Q: The starting design is a 117-residue nanobody against a CHRD domain-containing protein from an Acidobacteriota bacterium.

Target: MKFPSTMLGFVAAIALSSAAAQAQEPLGPKNNYITVTASPGLVNFALKPSGISPGSAPVSITTTWQIENGAPQVTLYAYFSNPAAALSSVSGGQIPSSKVSGQVGAGPFSPFTGVGPFSAGSSLAIFKQKVKGDKKVTRTDTLDLQIDTAGLNLSPGTYTGVLRIQAQAL

Starting binder: QVQLVESGGGLVQPGGSLRLSCAASRSVSSMISVGWYRQAPGKERESVASHILGRSPEYADSVKGRFTISRDNAKNTVYLQMNSLKPEDTAVYYCTTFDMDEERPSWGQGTQVTVSS

Co-folded model of the target and the binder:
Amino acid sequence: MKFPSTMLGFVAAIALSSAAAQAQEPLGPKNNYITVTASPGLVNFALKPSGISPGSAPVSITTTWQIENGAPQVTLYAYFSNPAAALSSVSGGQIPSSKVSGQVGAGPFSPFTGVGPFSAGSSLAIFKQKVKGDKKVTRTDTLDLQIDTAGLNLSPGTYTGVLRIQAQAL
Amino acid sequence: QVQLVESGGGLVQPGGSLRLSCAASRSVSSMISVGWYRQAPGKERESVASHILGRSPEYADSVKGRFTISRDNAKNTVYLQMNSLKPEDTAVYYCTTFDMDEERPSWGQGTQVTVSS
């Protein structure tokens, strides 16, 4: 499918979807839990035809847990389900996860090419934290996103994808 | 899986107006991306209008100032208001969205718009 020469916007949106998972075994008796939320629920991009475009806002990710027995650490990942098409357009254009990068806190921007938690080659680790004691823990992490369209030869239009935020107590 | 059903097409004279409707099976207030595409006979499908939540609507240059995309949360419907229609606007018009569950674009069946004397 091919767009005509008249210009429509060149934009993208990434929706945030969060979930938490525990180890395959129960975490123990009462009050063992892990939750994660992300805000905003959507990050917009004004895409360059070629080059790096930053997201409209940083994502604030809040992870809360209370784990009495079992899991030695809590890990947080952000990932795309399909590394070949982290974002896609109705006209068939695709942006691979390797062209999306995330900056955790004050760290470097790194592409979404990591293998955890699901071995897809489309993730970025946000944190890994040893479980200490049995008290409730809450932490907030910041994720800034950017998209590099260099070399992709994309048609203008609207590109949309889902970034999944996965917390695990393993 | 989101379902989209277009309506409101028909025959109209040049200079006339039509409003296309797209009924959605999901809340339009939570649909991240909605849009309208069109395909004229013998031509490739082209984007006409799009709206991503949190941004201003975007339009093809050929329809800018004449067409307006909007959402009606109460009726769970996406609209394309088409004013000052021209013969070159004749096409099948498709409503589109990004299906969050399937993680891919979804299309309606299309509605015919014919602008002719």

How does it sit on the target?

A: Every structure and outcome here is computed, not measured in an assay. Numbering runs sequentially along each chain, without an antibody scheme.

The binder lies mostly across the target's strands. CDR1's Ile32 rests on target Ala15, Leu42 and Thr160, and CDR2's Ile52 on target Val11, Ala13 and Thr158. In CDR3, Phe98 covers target Thr160 and Gly161, while Glu103 forms a salt bridge with target Arg164. Binder Tyr37, Thr96, Pro105 and Trp107 surround Val90 in a target loop, and the framework reaches Met7 and Leu8 on a target helix.

Q: Does asparagine in place of Phe98 make the binder less effective?

A: Yes, far less effective in the prediction. The parent's ring lies against target Thr160 and Gly161, whereas the variant cannot be placed reliably. Glycine leaves a flat patch that a ring can cover, and a small polar amide is probably a poor substitute. The starting design remains the parent.

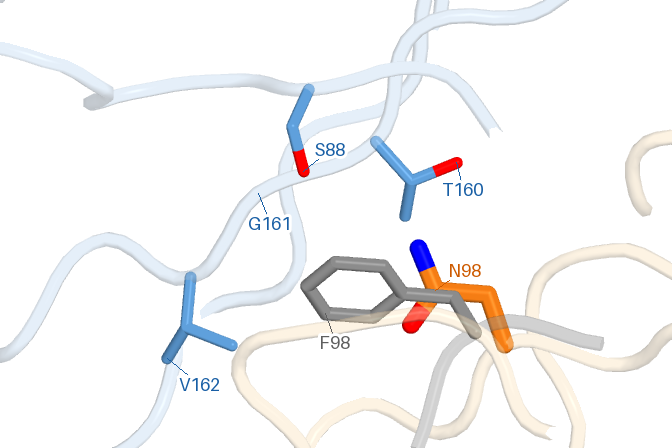
Asparagine (orange) in place of binder Phe98 (gray), overlaid on the parent's pose, with target Thr160 and Gly161 in blue. In every panel, a dashed line is a polar contact in that particular model; the text counts only contacts that most of the models share.

Q: Would leucine in place of Ile32, in CDR1, make a stronger or a weaker candidate?

A: Neither; its predicted binding seems equivalent. Leucine keeps the contacts with target Ala15 and Thr160 and gives up Leu42. A hydrophobic side chain of the same size apparently suffices in this setting, and the parent is unchanged.

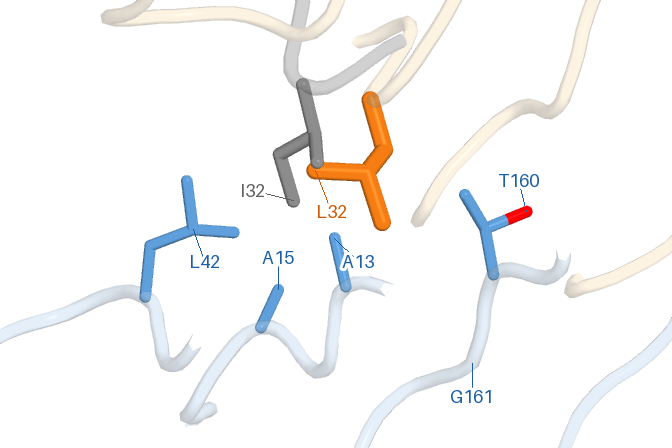
Leucine in place of binder Ile32, near target Ala15, Leu42 and Thr160.

Q: If a variant with methionine in place of Leu53 were built, would it beat the parent?

A: Most likely, yes, by the prediction. This CDR2 leucine makes a backbone hydrogen bond to target Asn44, while methionine lacks that bond and only grazes target Leu42. The contacts don't explain the gain, but the mutation is carried forward.

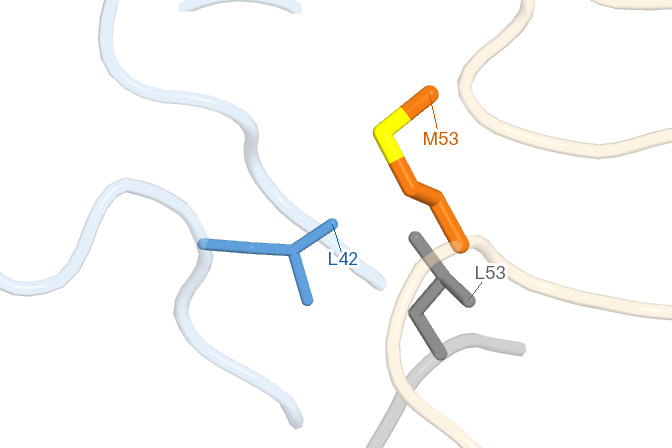
Methionine in place of binder Leu53, beside target Leu42.

Q: Does valine in place of Ser50, also in CDR2, make the binder less effective?

A: No, it is predicted to be more effective. Serine, hydrogen-bonded to target Thr158 at the start, only brushes it in the current parent. Valine settles against Leu8 on the target helix, so a little-used hydroxyl seems to be traded for useful hydrophobic contact. This variant becomes the parent.

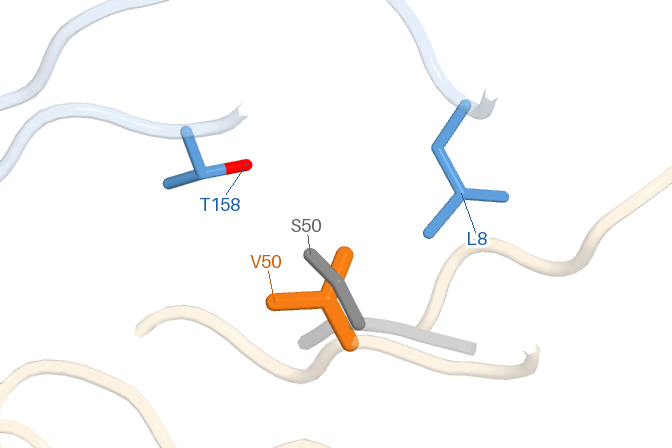
Valine in place of binder Ser50, with target Leu8 and Thr158.

Q: Would threonine in place of Ser33, tyrosine in place of Gly54 and serine in place of Arg55 together make a stronger or a weaker candidate?

A: Far stronger, the prediction suggests. In CDR1, a faint contact with target Thr160 becomes a hydrogen bond from Thr33. In CDR2, Tyr54 lies on target Gly41 and Leu42, where glycine has no steady contact, and binder Met53 now rests on Leu42 too. Ser55 gives up arginine's hydrogen bond and most of its contact with target Asn44.

Threonine's branch may steady its hydroxyl, and the ring may bury more of Leu42, but no mutation can be credited alone. All three enter the parent.

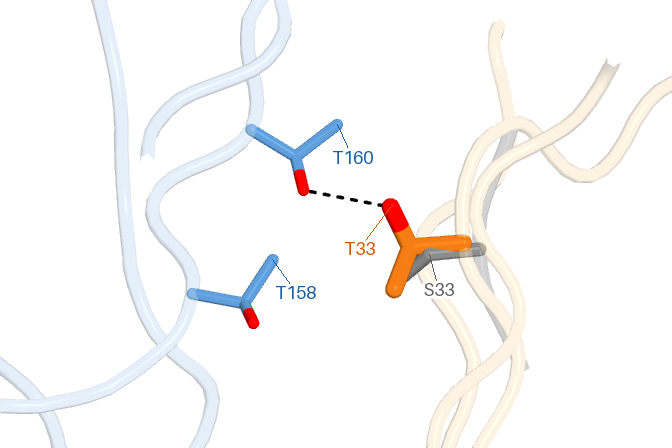
Threonine in place of binder Ser33, with target Thr158 and Thr160.

Q: Built on this parent, would leucine in place of Ile32 come out ahead?

A: Probably not; it is predicted to fall far short. Both side chains touch target Ala15 and Thr160, but elsewhere binder Thr33 loses its hydrogen bond, Met53 leaves target Leu42 and Pro105 leaves target Ser88. Moving the branch point may shift the whole fit, so a mutation that is harmless in one parent can be costly in another. Isoleucine stays.

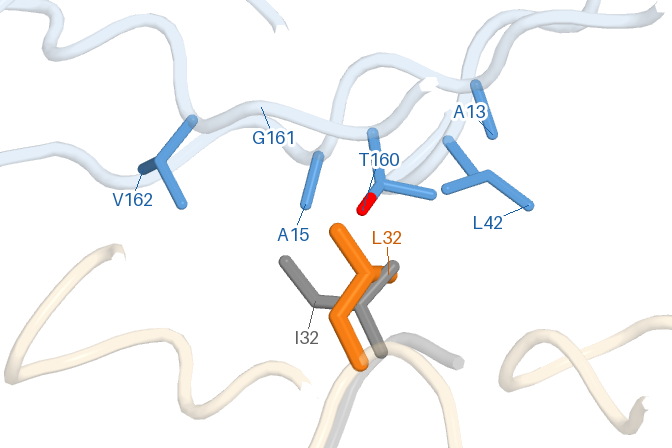
Leucine in place of binder Ile32, among target Ala15, Leu42, Thr160 and Val162.

Q: Does tryptophan in place of Phe98 make the binder less effective?

A: Yes, predicted binding drops sharply. No dependable pose emerges to compare with phenylalanine's fit over target Thr160 and Gly161. Tryptophan is still aromatic, but its double ring may be too bulky for this spot. The parent stands.

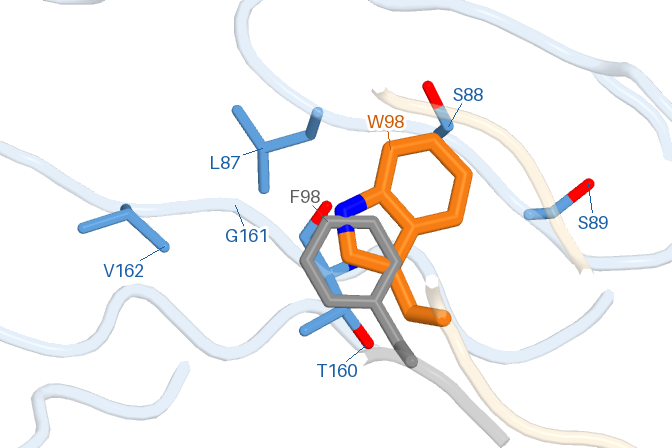
Tryptophan in place of binder Phe98, overlaid on the parent's pose, with target Ser88, Thr160 and Gly161.

Q: Would histidine in place of Thr33 be a stronger or a weaker candidate?

A: Much weaker, as modelled. Histidine still hydrogen-bonds to target Thr160, but binder Ile52 loses target Ala13 and Pro105 loses target Ser88. The larger ring perhaps makes that bond only by nudging the binder out of position. Threonine is kept.

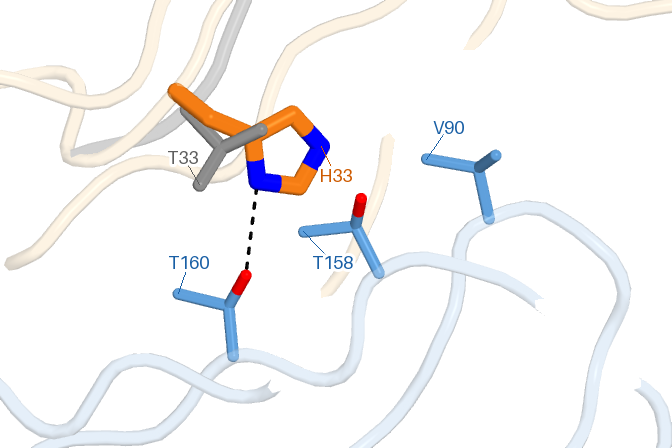
Histidine in place of binder Thr33, with target Val90, Thr158 and Thr160.

Q: Assuming a variant with glutamine in place of Ile32 were built, would it beat the parent?

A: Probably not; it is expected to bind far less well. Isoleucine sits against target Ala15 and Thr160, while the variant's placement is uncertain. A polar amide plausibly pays to shed water here without finding partners in return. The mutation is dropped.

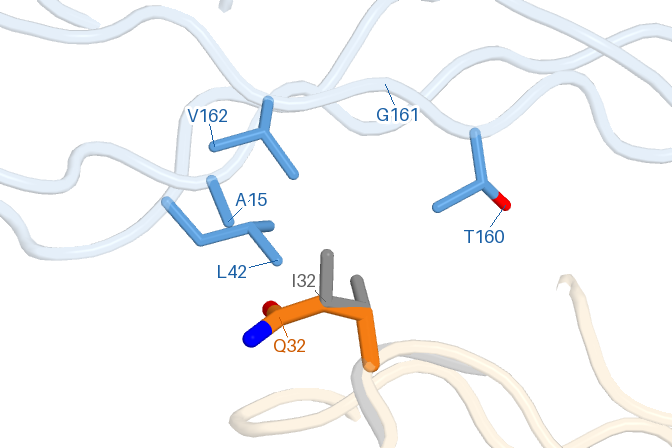
Glutamine in place of binder Ile32, overlaid on the parent's pose, with target Ala15, Leu42 and Thr160.

Q: Do arginine in place of Tyr59, glutamate in place of Asp101 and leucine in place of Pro105 make the binder less effective?

A: Yes, less effective by the computation. CDR2's position 59 stays marginal at the target helix, as does CDR3's position 101 at target Arg164. Leu105 keeps proline's contacts with target Ser88, Ser89 and Val90, but binder Trp107 loses its hydrogen bond to the Val90 backbone. Proline's rigidity might support that bond, though this round cannot separate the mutations. None is kept.

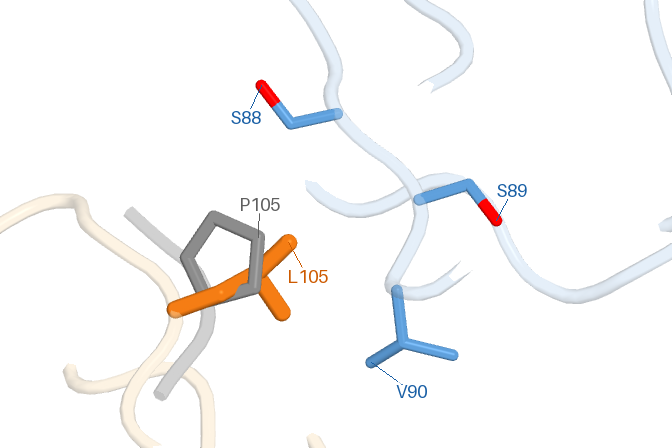
Leucine in place of binder Pro105, with target Ser88, Ser89 and Val90.

Q: Would valine in place of Phe98 make a stronger or a weaker candidate?

A: Far weaker, it seems from the prediction. Where the ring covers target Thr160 and Gly161, valine scarcely reaches Val90 and Thr160. Binder Thr33 and Trp107 lose their hydrogen bonds, and Pro105 loses target Ser88. Valine is hydrophobic but probably too short to support the surrounding interface. Phenylalanine remains.

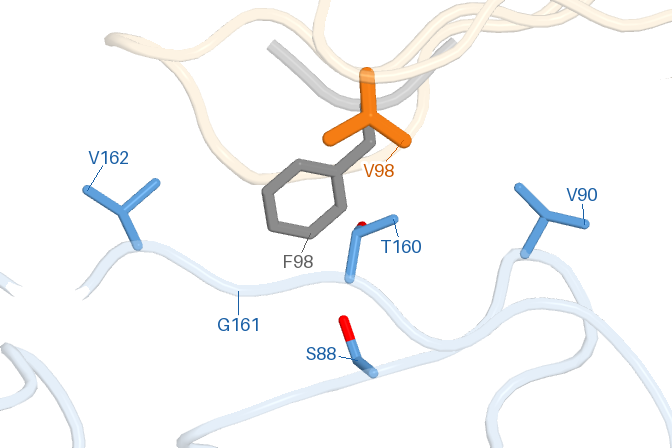
Valine in place of binder Phe98, with target Val90, Thr160 and Gly161.

Q: Would arginine in place of Tyr59, built on its own, beat the parent?

A: Probably not; they are predicted to be even. Tyrosine skims target Met7 and Leu8, and arginine skims only Leu8, so little is at stake. The earlier triple's loss therefore probably involves Glu101, Leu105 or the combination. The parent keeps tyrosine.

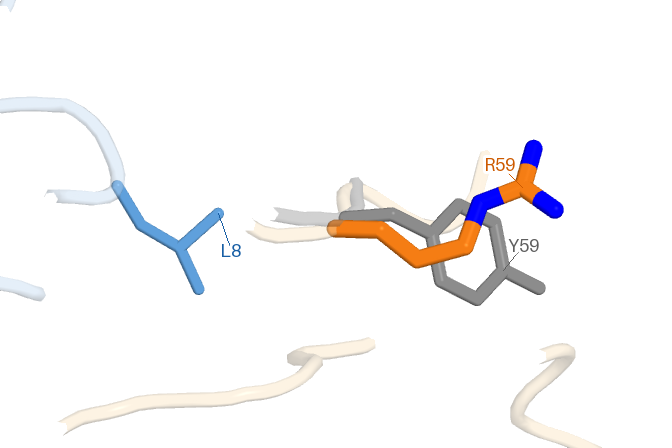
Arginine in place of binder Tyr59, near target Leu8.

Q: Do leucine in place of Val50, methionine in place of Ile52 and tyrosine in place of Phe98 make the binder less effective?

A: Yes, by a wide predicted margin. Position 50 switches from target Leu8 to Thr158. Position 52 keeps target Ala13 but trades Leu42 and Thr158 for Val11. Tyr98 retains the ring's contacts and adds a hydrogen bond to the backbone of target Thr160, a residue that binder Thr33 now also presses against.

However, binder Pro105 loses target Ser88, and Trp107 loses its bond to target Val90. An added hydrogen bond need not mean a better overall fit, though the responsible mutation is unclear. The parent is unchanged.

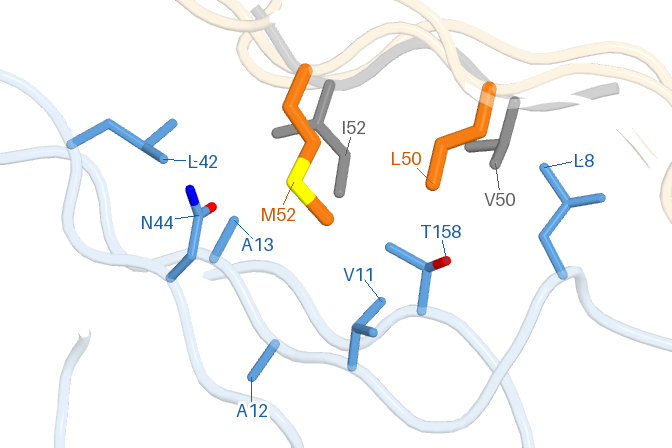
Methionine in place of binder Ile52 and leucine in place of Val50, with target Leu8, Val11, Ala13, Leu42 and Thr158.

Q: Would leucine in place of Ile52, phenylalanine in place of Tyr59 and serine in place of Thr96 be stronger or weaker?

A: Much weaker in the prediction, with no trustworthy pose. In the parent, Ile52 fits against target Ala13, Leu42 and Thr158, CDR3's Thr96 meets target Val90, and Tyr59 is peripheral. Altered branching at 52 or the missing methyl at 96 could matter, but neither is isolated. All three are set aside.

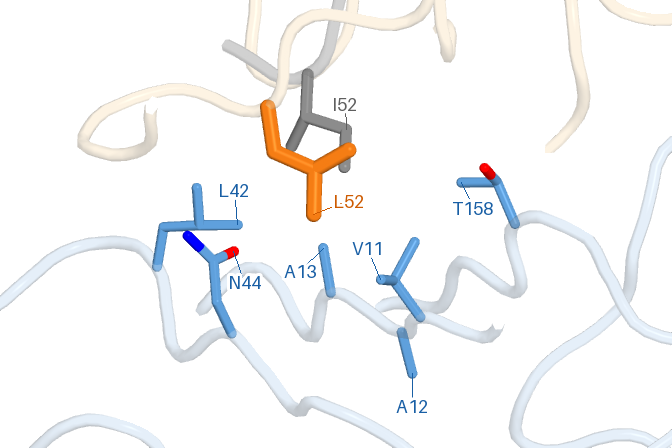
Leucine in place of binder Ile52, with target Ala13, Leu42 and Thr158.

Q: Suppose a variant had leucine in place of Ile32, lysine in place of Met53 and valine in place of Glu103. Would it beat the parent?

A: Probably not; its computed binding falls far short, and its pose is unresolved. Leu32 is already costly alone in this parent. Lysine brings a charge to where methionine meets target Leu42, and valine cannot reproduce glutamate's salt bridge to target Arg164 or hydrogen bond to Ser81. Their separate costs are unknown, and none is carried forward.

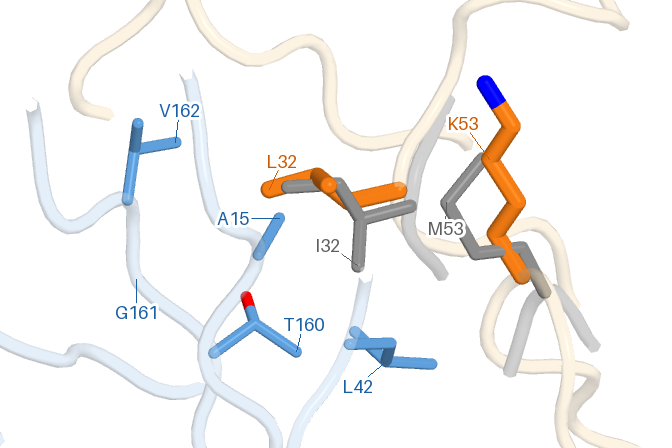
Leucine in place of binder Ile32 and lysine in place of Met53, with target Ala15, Leu42 and Thr160.

Q: Does phenylalanine in place of Tyr54 make the binder less effective?

A: No; it is predicted to be about equally effective. Either ring lies on target Gly41 and Leu42, which suggests that the hydroxyl adds little. Tyrosine stays in the parent.

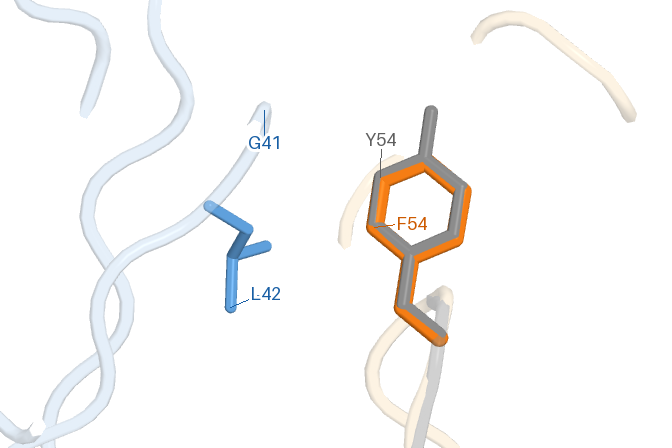
Phenylalanine in place of binder Tyr54, with target Gly41 and Leu42.

Q: Would leucine in place of Thr33, phenylalanine in place of Met53 and histidine in place of Asp101 make a stronger or a weaker candidate?

A: Far weaker, as predicted. Leu33 touches target Thr158 but has no hydroxyl to bond with Thr160. Phe53 loosens the contact with target Leu42, His101 loses aspartate's faint contact with target Arg164, and binder Met100 comes off target Val162. The lost hydrogen bond is one plausible cause among several. The parent holds.

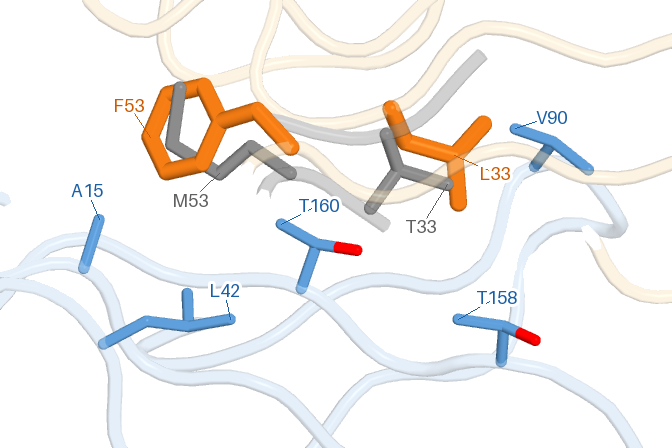
Leucine in place of binder Thr33 and phenylalanine in place of Met53, with target Leu42, Thr158 and Thr160.

Q: If leucine in place of Phe98 were built, would it beat the parent?

A: Probably not; it is expected to trail far behind. The variant finds no convincing position on the target. Leucine is fairly large and hydrophobic, but presumably cannot match a flat ring over target Thr160 and Gly161. It is not adopted.

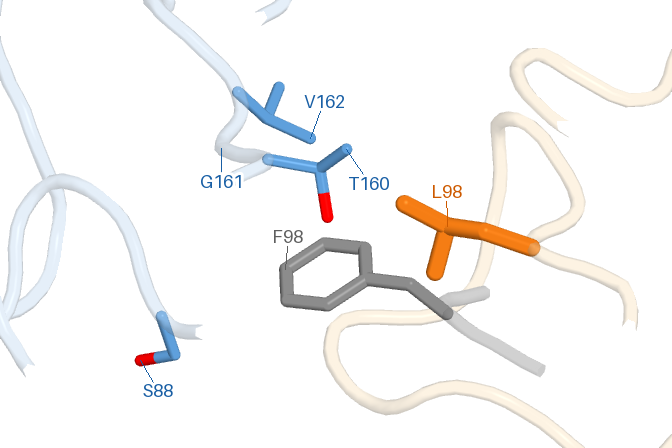
Leucine in place of binder Phe98, with target Ser88, Thr160, Gly161 and Val162.

Q: Which design comes out best overall?

A: The parent from the fifth round, predicted to bind far better than the start. Its new residues are Thr33, Val50, Met53, Tyr54 and Ser55, and its interface is modelled with confidence.

Final binder: QVQLVESGGGLVQPGGSLRLSCAASRSVSSMITVGWYRQAPGKERESVAVHIMYSSPEYADSVKGRFTISRDNAKNTVYLQMNSLKPEDTAVYYCTTFDMDEERPSWGQGTQVTVSS

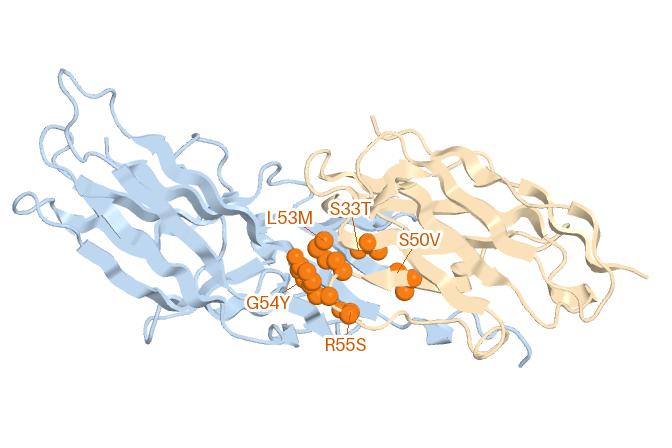
The whole final complex, with the target pale blue, the binder pale orange and side chains that differ from the start as orange spheres.

Q: What does this target want from a binder?

A: The predictions favor a closely fitted, largely hydrophobic center around target Thr160 and Gly161: phenylalanine at binder position 98, isoleucine at 32 and a compact hydrogen-bonding threonine at 33. In CDR2 they favor valine at 50 against target Leu8, with Ile52, Met53 and either tyrosine or phenylalanine at 54 gathered around target Leu42. The best design also keeps binder Tyr37, Thr96, Pro105 and Trp107 around target Val90, and Glu103 paired with target Arg164, although no round tests these singly. Binder position 59 has some freedom.

They disfavor smaller, polar or bulkier replacements for Phe98, glutamine at 32 and histidine at 33. Once the neighboring contacts are in place, even leucine at 32 is predicted to weaken binding greatly, so shape appears to matter here as much as hydrophobicity.